# A helical minibinder for a molybdenum ABC transporter ATP-binding protein

Target, the molybdenum ABC transporter ATP-binding protein from Hyphomicrobiales (possibly one domain of it): MGFIPFMQDDAADRVLETVARRLIAKGYRVEGLVQHAENVEGQCCGAVDLEDIVTGKRWQIMQALGAHARGCRLDFNALSDVAVFAEVRIRTQPDLLILNRFGKGEERGGGLRSVFEAAFVADVPILTSVKQPYLDGWQAFSGGLSEPLPADAEAVLTWSCKAIGEARRVRDVA

Starting binder: DRERVRRLLERRLAIAEARLREFLREYRDAKRSGGDDNADRLDQLRMYISLRRRVIRFLREALRRIS

The two are predicted to dock like this:
């Protein structure tokens, strides 16, 4: 697995988007989900959508409550639908799965955790980003089978091609 | 190239097995400590242990096929 550690900027998201486009243009089979978060000043949370990078299908998975967002409501049915959708795609053995975030929900065993697990068990290369507070949870999840990557499109693309090649060789020999 | 794949899988298996032993130790230690504050931690450790066992099973099966 590969991950971009980050603190607060969106450089990791731009890198992941660029790498996805370039791999698809090269003919690789890339699947993935992009988390879009609405940032609202003075609030601890906002609306969150997941978008499929292949089809552009969206699910709203979190809603801000009220005009001044006094909290957020997680849509467990939408998350379940996303998980089923993603697991069907993983069974087709894509070359790479891009999940732009591993965060608090995944650290606690919720969110897209089941999608990360399905890809990991299926030996599908995973590319993600991890905000600094969640690095310990990521290391526990990945178990030393992950590589930190810089927020640099060329470095991440090089890693991605290597990971895809390794996974293909394993599949061809086994 | 077959030998390169074998070494890759053996390295991954060794890493996964070492992490499983660490999680099993942490689970036992957390269970001995007791208290209601441990419930979330024990749930997390059970999930990590379950995942490691699944990964180890996959890696062992893959190694068997190339033997």
């Amino acid at each position: 697995m590969g991950f971009i550690p980050f603190m607060q900027d969106d450089a990791a998201d731009r890198v992941l988007e660029t790498v996805a486009r370039r791999l698809i243009a090269k003919g690789y089979r890339v699947e993935g989900l992009v988390q879009h978060a609405e940032n609202v000043e003075g609030q601890c949370c906002g609306a969150v959508d997941l978008e499929d990078i292949v089809t552009g299908k969206r699910w709203q998975i979190m809603q801000a409550l009220g005009a001044h967002a006094r909290g957020c409501r997680l849509d467990f049915n939408a998350l379940s639908d996303v998980a089923v959708f993603a697991e069907v795609r993983i069974r087709t053995q894509p070359d790479l799965l891009i999940l732009n975030r591993f965060g608090k929900g995944e650290e606690r065993g919720g969110g897209l955790r089941s999608v990360f697990e399905a890809a990991f068990v299926a030996d599908v290369p995973i590319l993600t980003s991890v905000k600094q507070p969640y690095l310990d949870g990521w290391q526990a999840f990945s178990g030393g089978l992950s590589e930190p990557l810089p927020a640099d499109a060329e470095a991440v693309l090089t890693w991605s091609c290597k990971a895809i090649g390794e996974a293909r060789r394993v599949r061809d020999v086994a | 190239d077959r030998e390169r794949v074998r070494r890759l899988l053996e390295r991954r298996l060794a890493i996964a097995e070492a992490r499983l032993r660490e999680f099993l130790r942490e689970y036992r230690d957390a269970k001995r400590s007791g208290g209601d504050d441990n419930a979330d931690r024990l749930d997390q450790l059970r999930m990590y242990i379950s995942l490691r066992r699944r990964v180890i099973r996959f890696l062992r099966e893959a190694l068997r096929r190339i033997s």

The site comprises the target's helical residues E117, F120 and V121, neighbouring D123, a stretch from A140 to L145, and the C-terminal region from E166 to A174. The binder meets it with two helices. Here, residues numbered above 100 belong to the target, and lower numbers to the binder.

All structures and binding effects described here are computed predictions, not measurements. Each mutant is built on and compared with the reference, the best design so far.

## Helix 1 and the G143–L145 loop

The first mutant combines R19K and Q44R, and predicted binding is much stronger. On helix 1, K19 lies against the target's G143, as the arginine did. On helix 2, R44 only grazes E107, like the glutamine before it. The new contact is elsewhere, between the binder's M47 and the target's R113. A positive charge near E107 may help, but neither substitution is isolated. Both carry forward in the new reference.

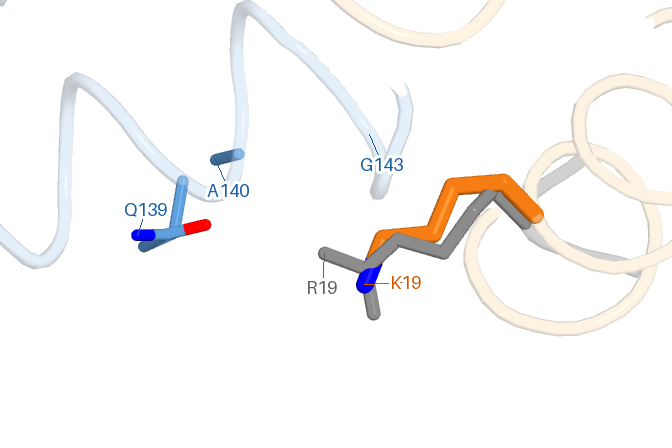
R19K near the target's Q139, A140 and G143, with the old side chain gray, the new one orange and target residues blue. These views use one predicted model apiece and draw its polar contacts as dashes; the text follows the consensus of the predictions, so the two can differ.

I15N is predicted to weaken binding sharply. Isoleucine rests against G144 and L145 in the target's loop, whereas the mutant cannot be placed reliably on the target. Asparagine, with its compact polar side chain, probably covers L145 poorly. The reference stays.

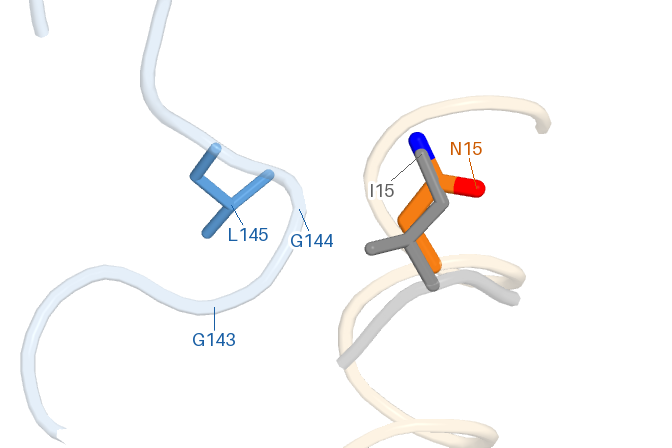
I15N beside the target's G143, G144 and L145.

For K19H, F58H and I66F together, the predicted effect is strongly negative. The original residues touch G143, D123 and the V173–A174 pair, respectively. Each substitution introduces a different ring at a contact point, but with no dependable model of the complex, the loss cannot be traced to any one of them.

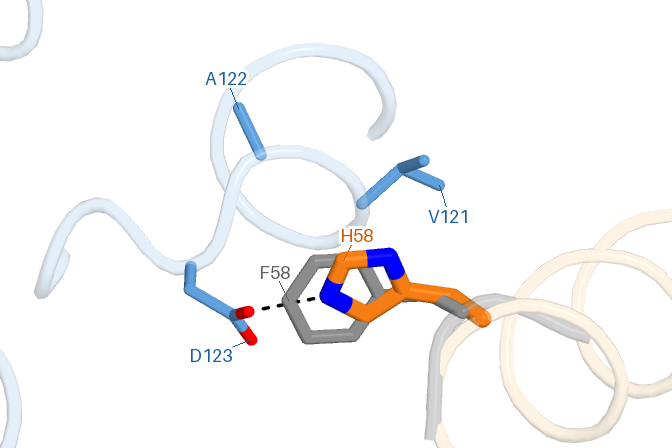
F58H with the target's V121, A122 and D123.

## Helix 2 and the backbone around F141

Predicted binding is also much weaker with R52K, F58I and I66A. In the reference, R52 hydrogen-bonds to the backbone of A140 and F141, while F58 and I66 contact D123 and the target's C terminus. Lysine lacks arginine's broad hydrogen-bonding group, and the other two substitutions remove nonpolar bulk. Any of these could matter, and the mutant's position on the target is uncertain.

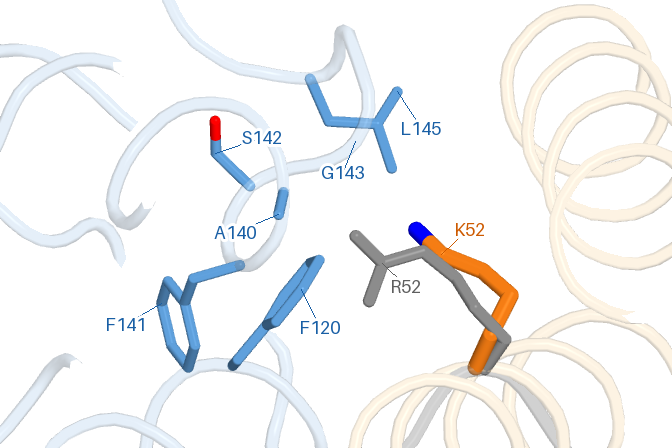
R52K laid onto the earlier design's pose, among the target's F120, A140–G143 and L145.

R52Y alone is predicted to strengthen binding. Where arginine bonded to the backbone of A140 and F141, tyrosine bonds to that of F141, S142 and G143, and also leans against F120. The binder's Y48 gains contact with F141, while F23 loses its hold on A140. Tyrosine seems to suit this spot by supplying both a ring for the aromatic surface and a hydroxyl for the backbone. This mutant becomes the reference.

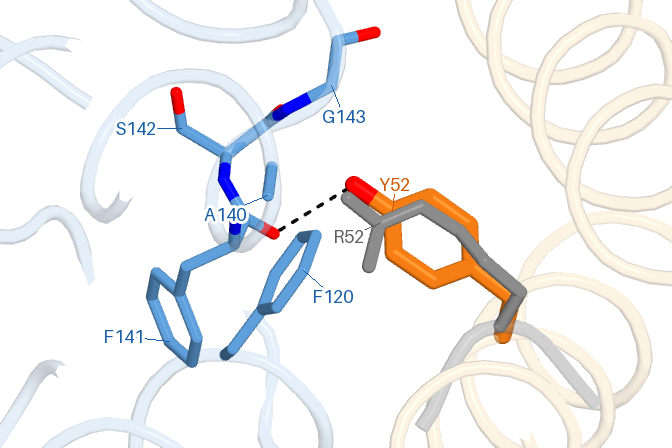
R52Y with the target's F120 and A140–G143.

## Around L145 and the target's C terminus

Pairing I15M with A62G has a large negative effect on predicted binding. Methionine keeps isoleucine's contacts with G144 and L145, glycine skims A174 as alanine did, and F23 regains A140. These contacts do not explain the loss. Glycine may destabilize helix 2, but the two substitutions are not separated.

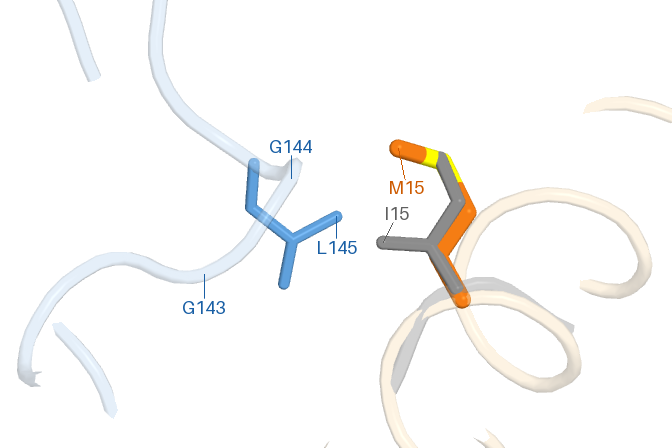
I15M next to the target's G143, G144 and L145.

With R12Q and R65Q, predicted binding is far weaker. In the reference, R12 forms salt bridges with D123 and E166 and lies against L145, while R65 touches A174. No reliable arrangement emerges for the mutant. Neutral glutamine cannot form those salt bridges, which is a plausible cause, although R65Q may contribute.

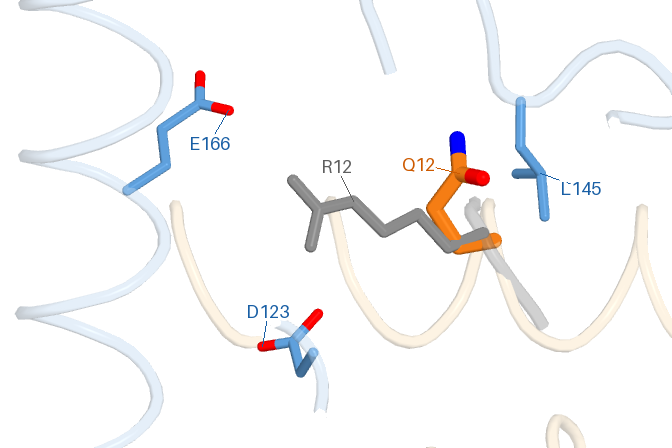
R12Q laid onto the earlier design's pose, near the target's D123, L145 and E166.

The predicted effect of A62K is negative. Alanine scarcely reaches A174, whereas lysine contacts both V170 and A174, and the binder's F58 picks up V121. More contact does not help here, perhaps because it puts a charged side chain against a nonpolar patch. A62 is retained.

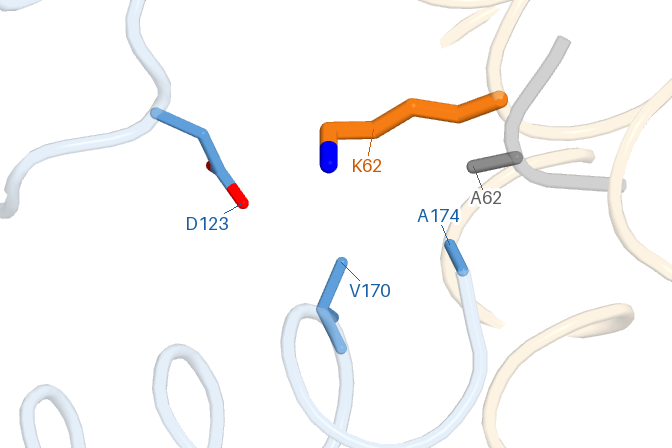
A62K with the target's D123, V170 and A174.

## Helix 2 across F120 and V121

The combination of V5F, L51S and F58W is predicted to weaken binding greatly. In the reference, V5 sits against R169, V170 and V173, L51 against E117, F120 and F141, and F58 against D123. Serine would leave the aromatic patch less covered, and the larger rings might crowd their neighbours. Both explanations are tentative, since the mutant has no trustworthy docked position.

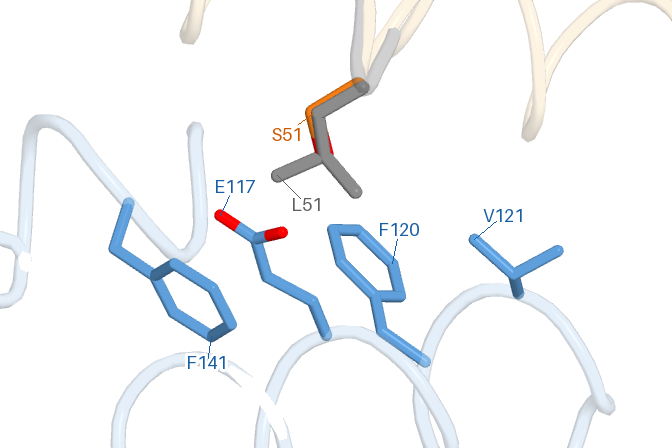
L51S laid onto the earlier design's pose, facing the target's E117, F120, V121 and F141.

F23N with R54G gives much weaker predicted binding. Beforehand, F23 only brushes A140 and R54 lies against V121. Afterwards, the binder's placement is unresolved. Glycine removes the side chain covering V121 and favors helices poorly, though losing the ring at 23 could matter too.

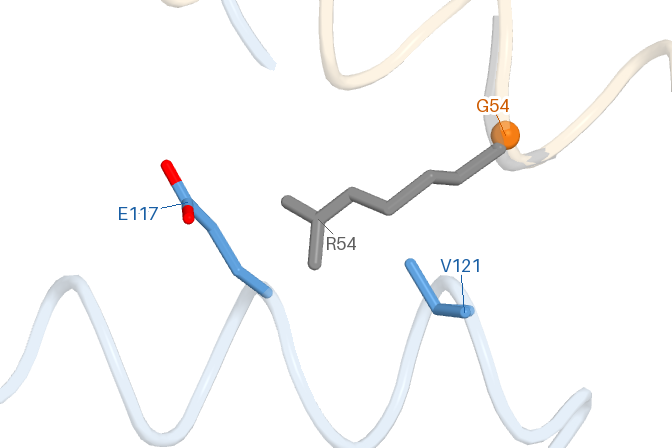
R54G laid onto the earlier design's pose, by the target's E117 and V121.

For K19E, F23Q and V55F, the predicted effect is again strongly negative. The binder adopts a different pose. Positions 19 and 23, formerly beside A140 and, for 19, G143, have no consistent partner. Position 55 leaves F120 and V121 for S146, E147 and P148. Phenylalanine may be too bulky for valine's place, but the charge reversal at 19 and the change at 23 could also drive the shift. The reference is unchanged.

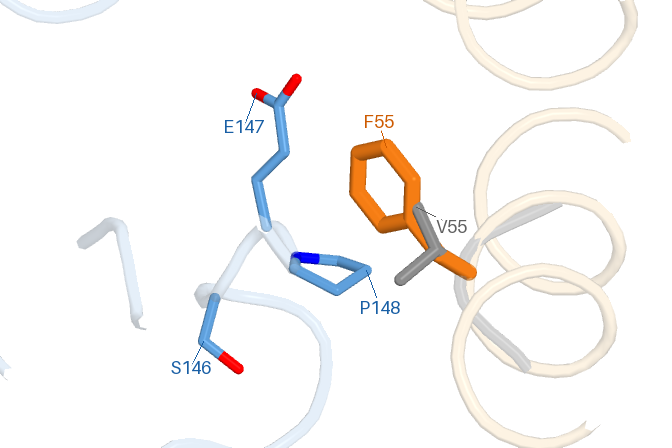
V55F with the target's S146, E147 and P148, the old binder laid onto the new pose.

## The A140–L145 stretch and its neighbours

I15N, now tried in the reference carrying Y52, is predicted to weaken binding. Asparagine gives up G144 and makes only marginal contact with L145, and the binder's R12 loses L145 as well. This supports the inference that position 15 needs to cover that leucine.

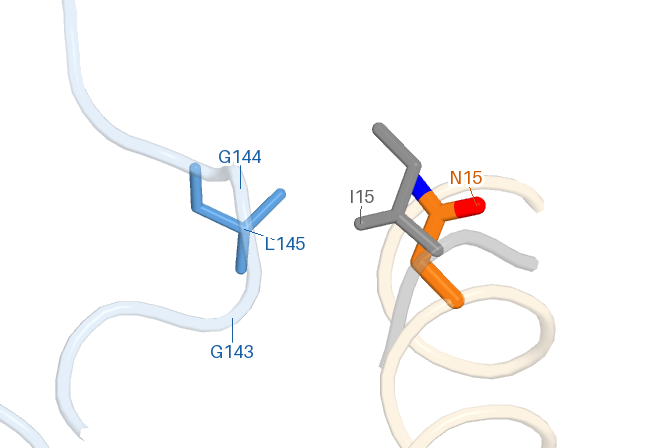
I15N alongside the target's G143, G144 and L145.

K19Q leaves predicted binding essentially unchanged. Lysine touches A140 and G143, and glutamine keeps only G143. Neither the positive charge nor the A140 contact appears necessary at this position, but the reference keeps K19.

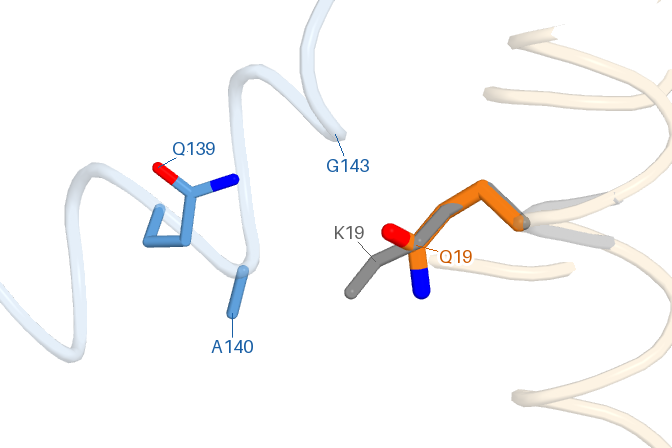
K19Q near the target's Q139, A140 and G143.

With R12K, K19Q and Y48N together, the predicted effect is positive. K12 keeps the D123 salt bridge and the L145 contact, but loses the bridge to E166. Q19 loses A140 and only grazes G143. N48 trades tyrosine's contacts with A140 and F141 for a hydrogen bond to R113, a suitable partner for its amide oxygen. Elsewhere, F23 settles against A140, Y52 against F141, and F58 against A122. Because K19Q alone was neutral, the gain probably involves R12K, Y48N or the combination. All three enter the reference.

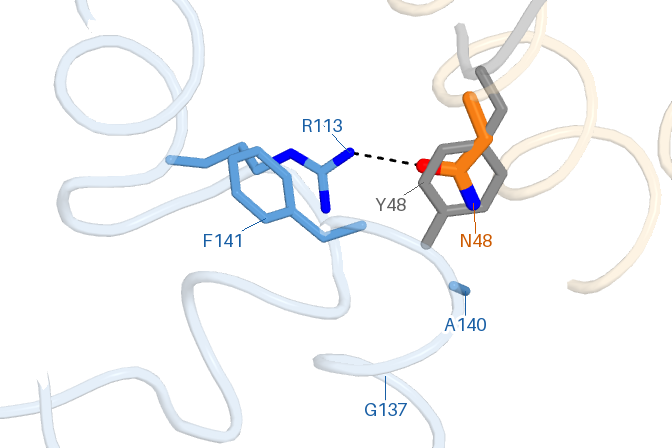
Y48N with the target's R113, G137, A140 and F141.

I15Q has a neutral predicted effect. Glutamine loses G144 but still lies against L145. It is one methylene longer than asparagine, which suggests that reaching L145 matters more than being wholly nonpolar, although the backgrounds differ. The reference keeps I15.

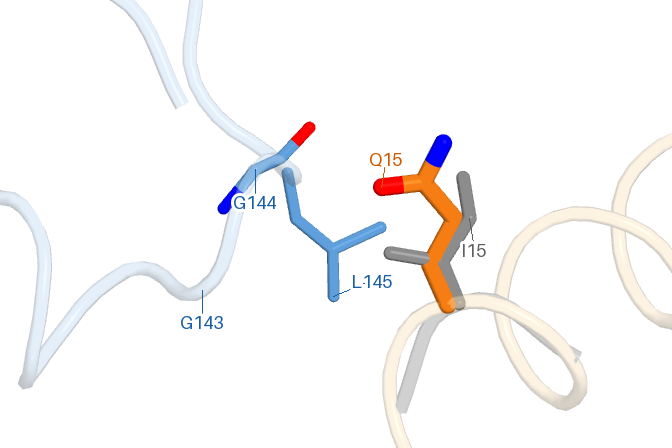
I15Q beside the target's G143, G144 and L145.

## The whole interface

The best design carries R12K, R19Q, Q44R, Y48N and R52Y. Its interface is confidently modelled, and its predicted binding is much stronger than that of the starting binder.

Final binder: DRERVRRLLERKLAIAEAQLREFLREYRDAKRSGGDDNADRLDRLRMNISLYRRVIRFLREALRRIS

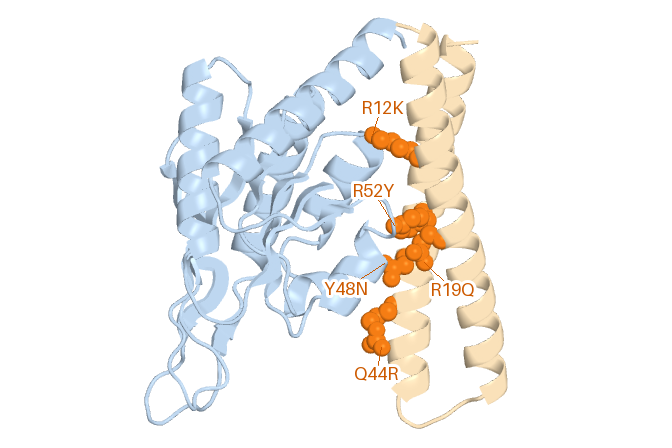
The final complex, with the target pale blue, the binder pale orange and side chains that differ from the start as orange spheres.

The predictions favor a nonpolar centre on helix 2, with L51 and V55 over the target's F120 and F58 along V121–D123. The clearest single gain is tyrosine at 52, whose ring meets F120 and F141 and which hydrogen-bonds to the F141–G143 backbone. Around this centre, the best model places M47 and a polar N48 against R113, and pairs R54 with E117.

On helix 1, the predictions favor a positive residue at 12 that reaches D123, and a side chain at 15 that covers L145, either isoleucine or glutamine. Position 19 accepts lysine or glutamine. Aliphatic V5, L9 and I66 cover the target's V170–A174 patch.

The clearest things to avoid are asparagine at 15 and lysine at 62. Helix glycines, a neutral residue at 12, serine at 51, larger rings at 5, 55 or 66, and replacements for F58 also accompany weaker predicted binding, but only in combined mutants, so their individual costs remain uncertain.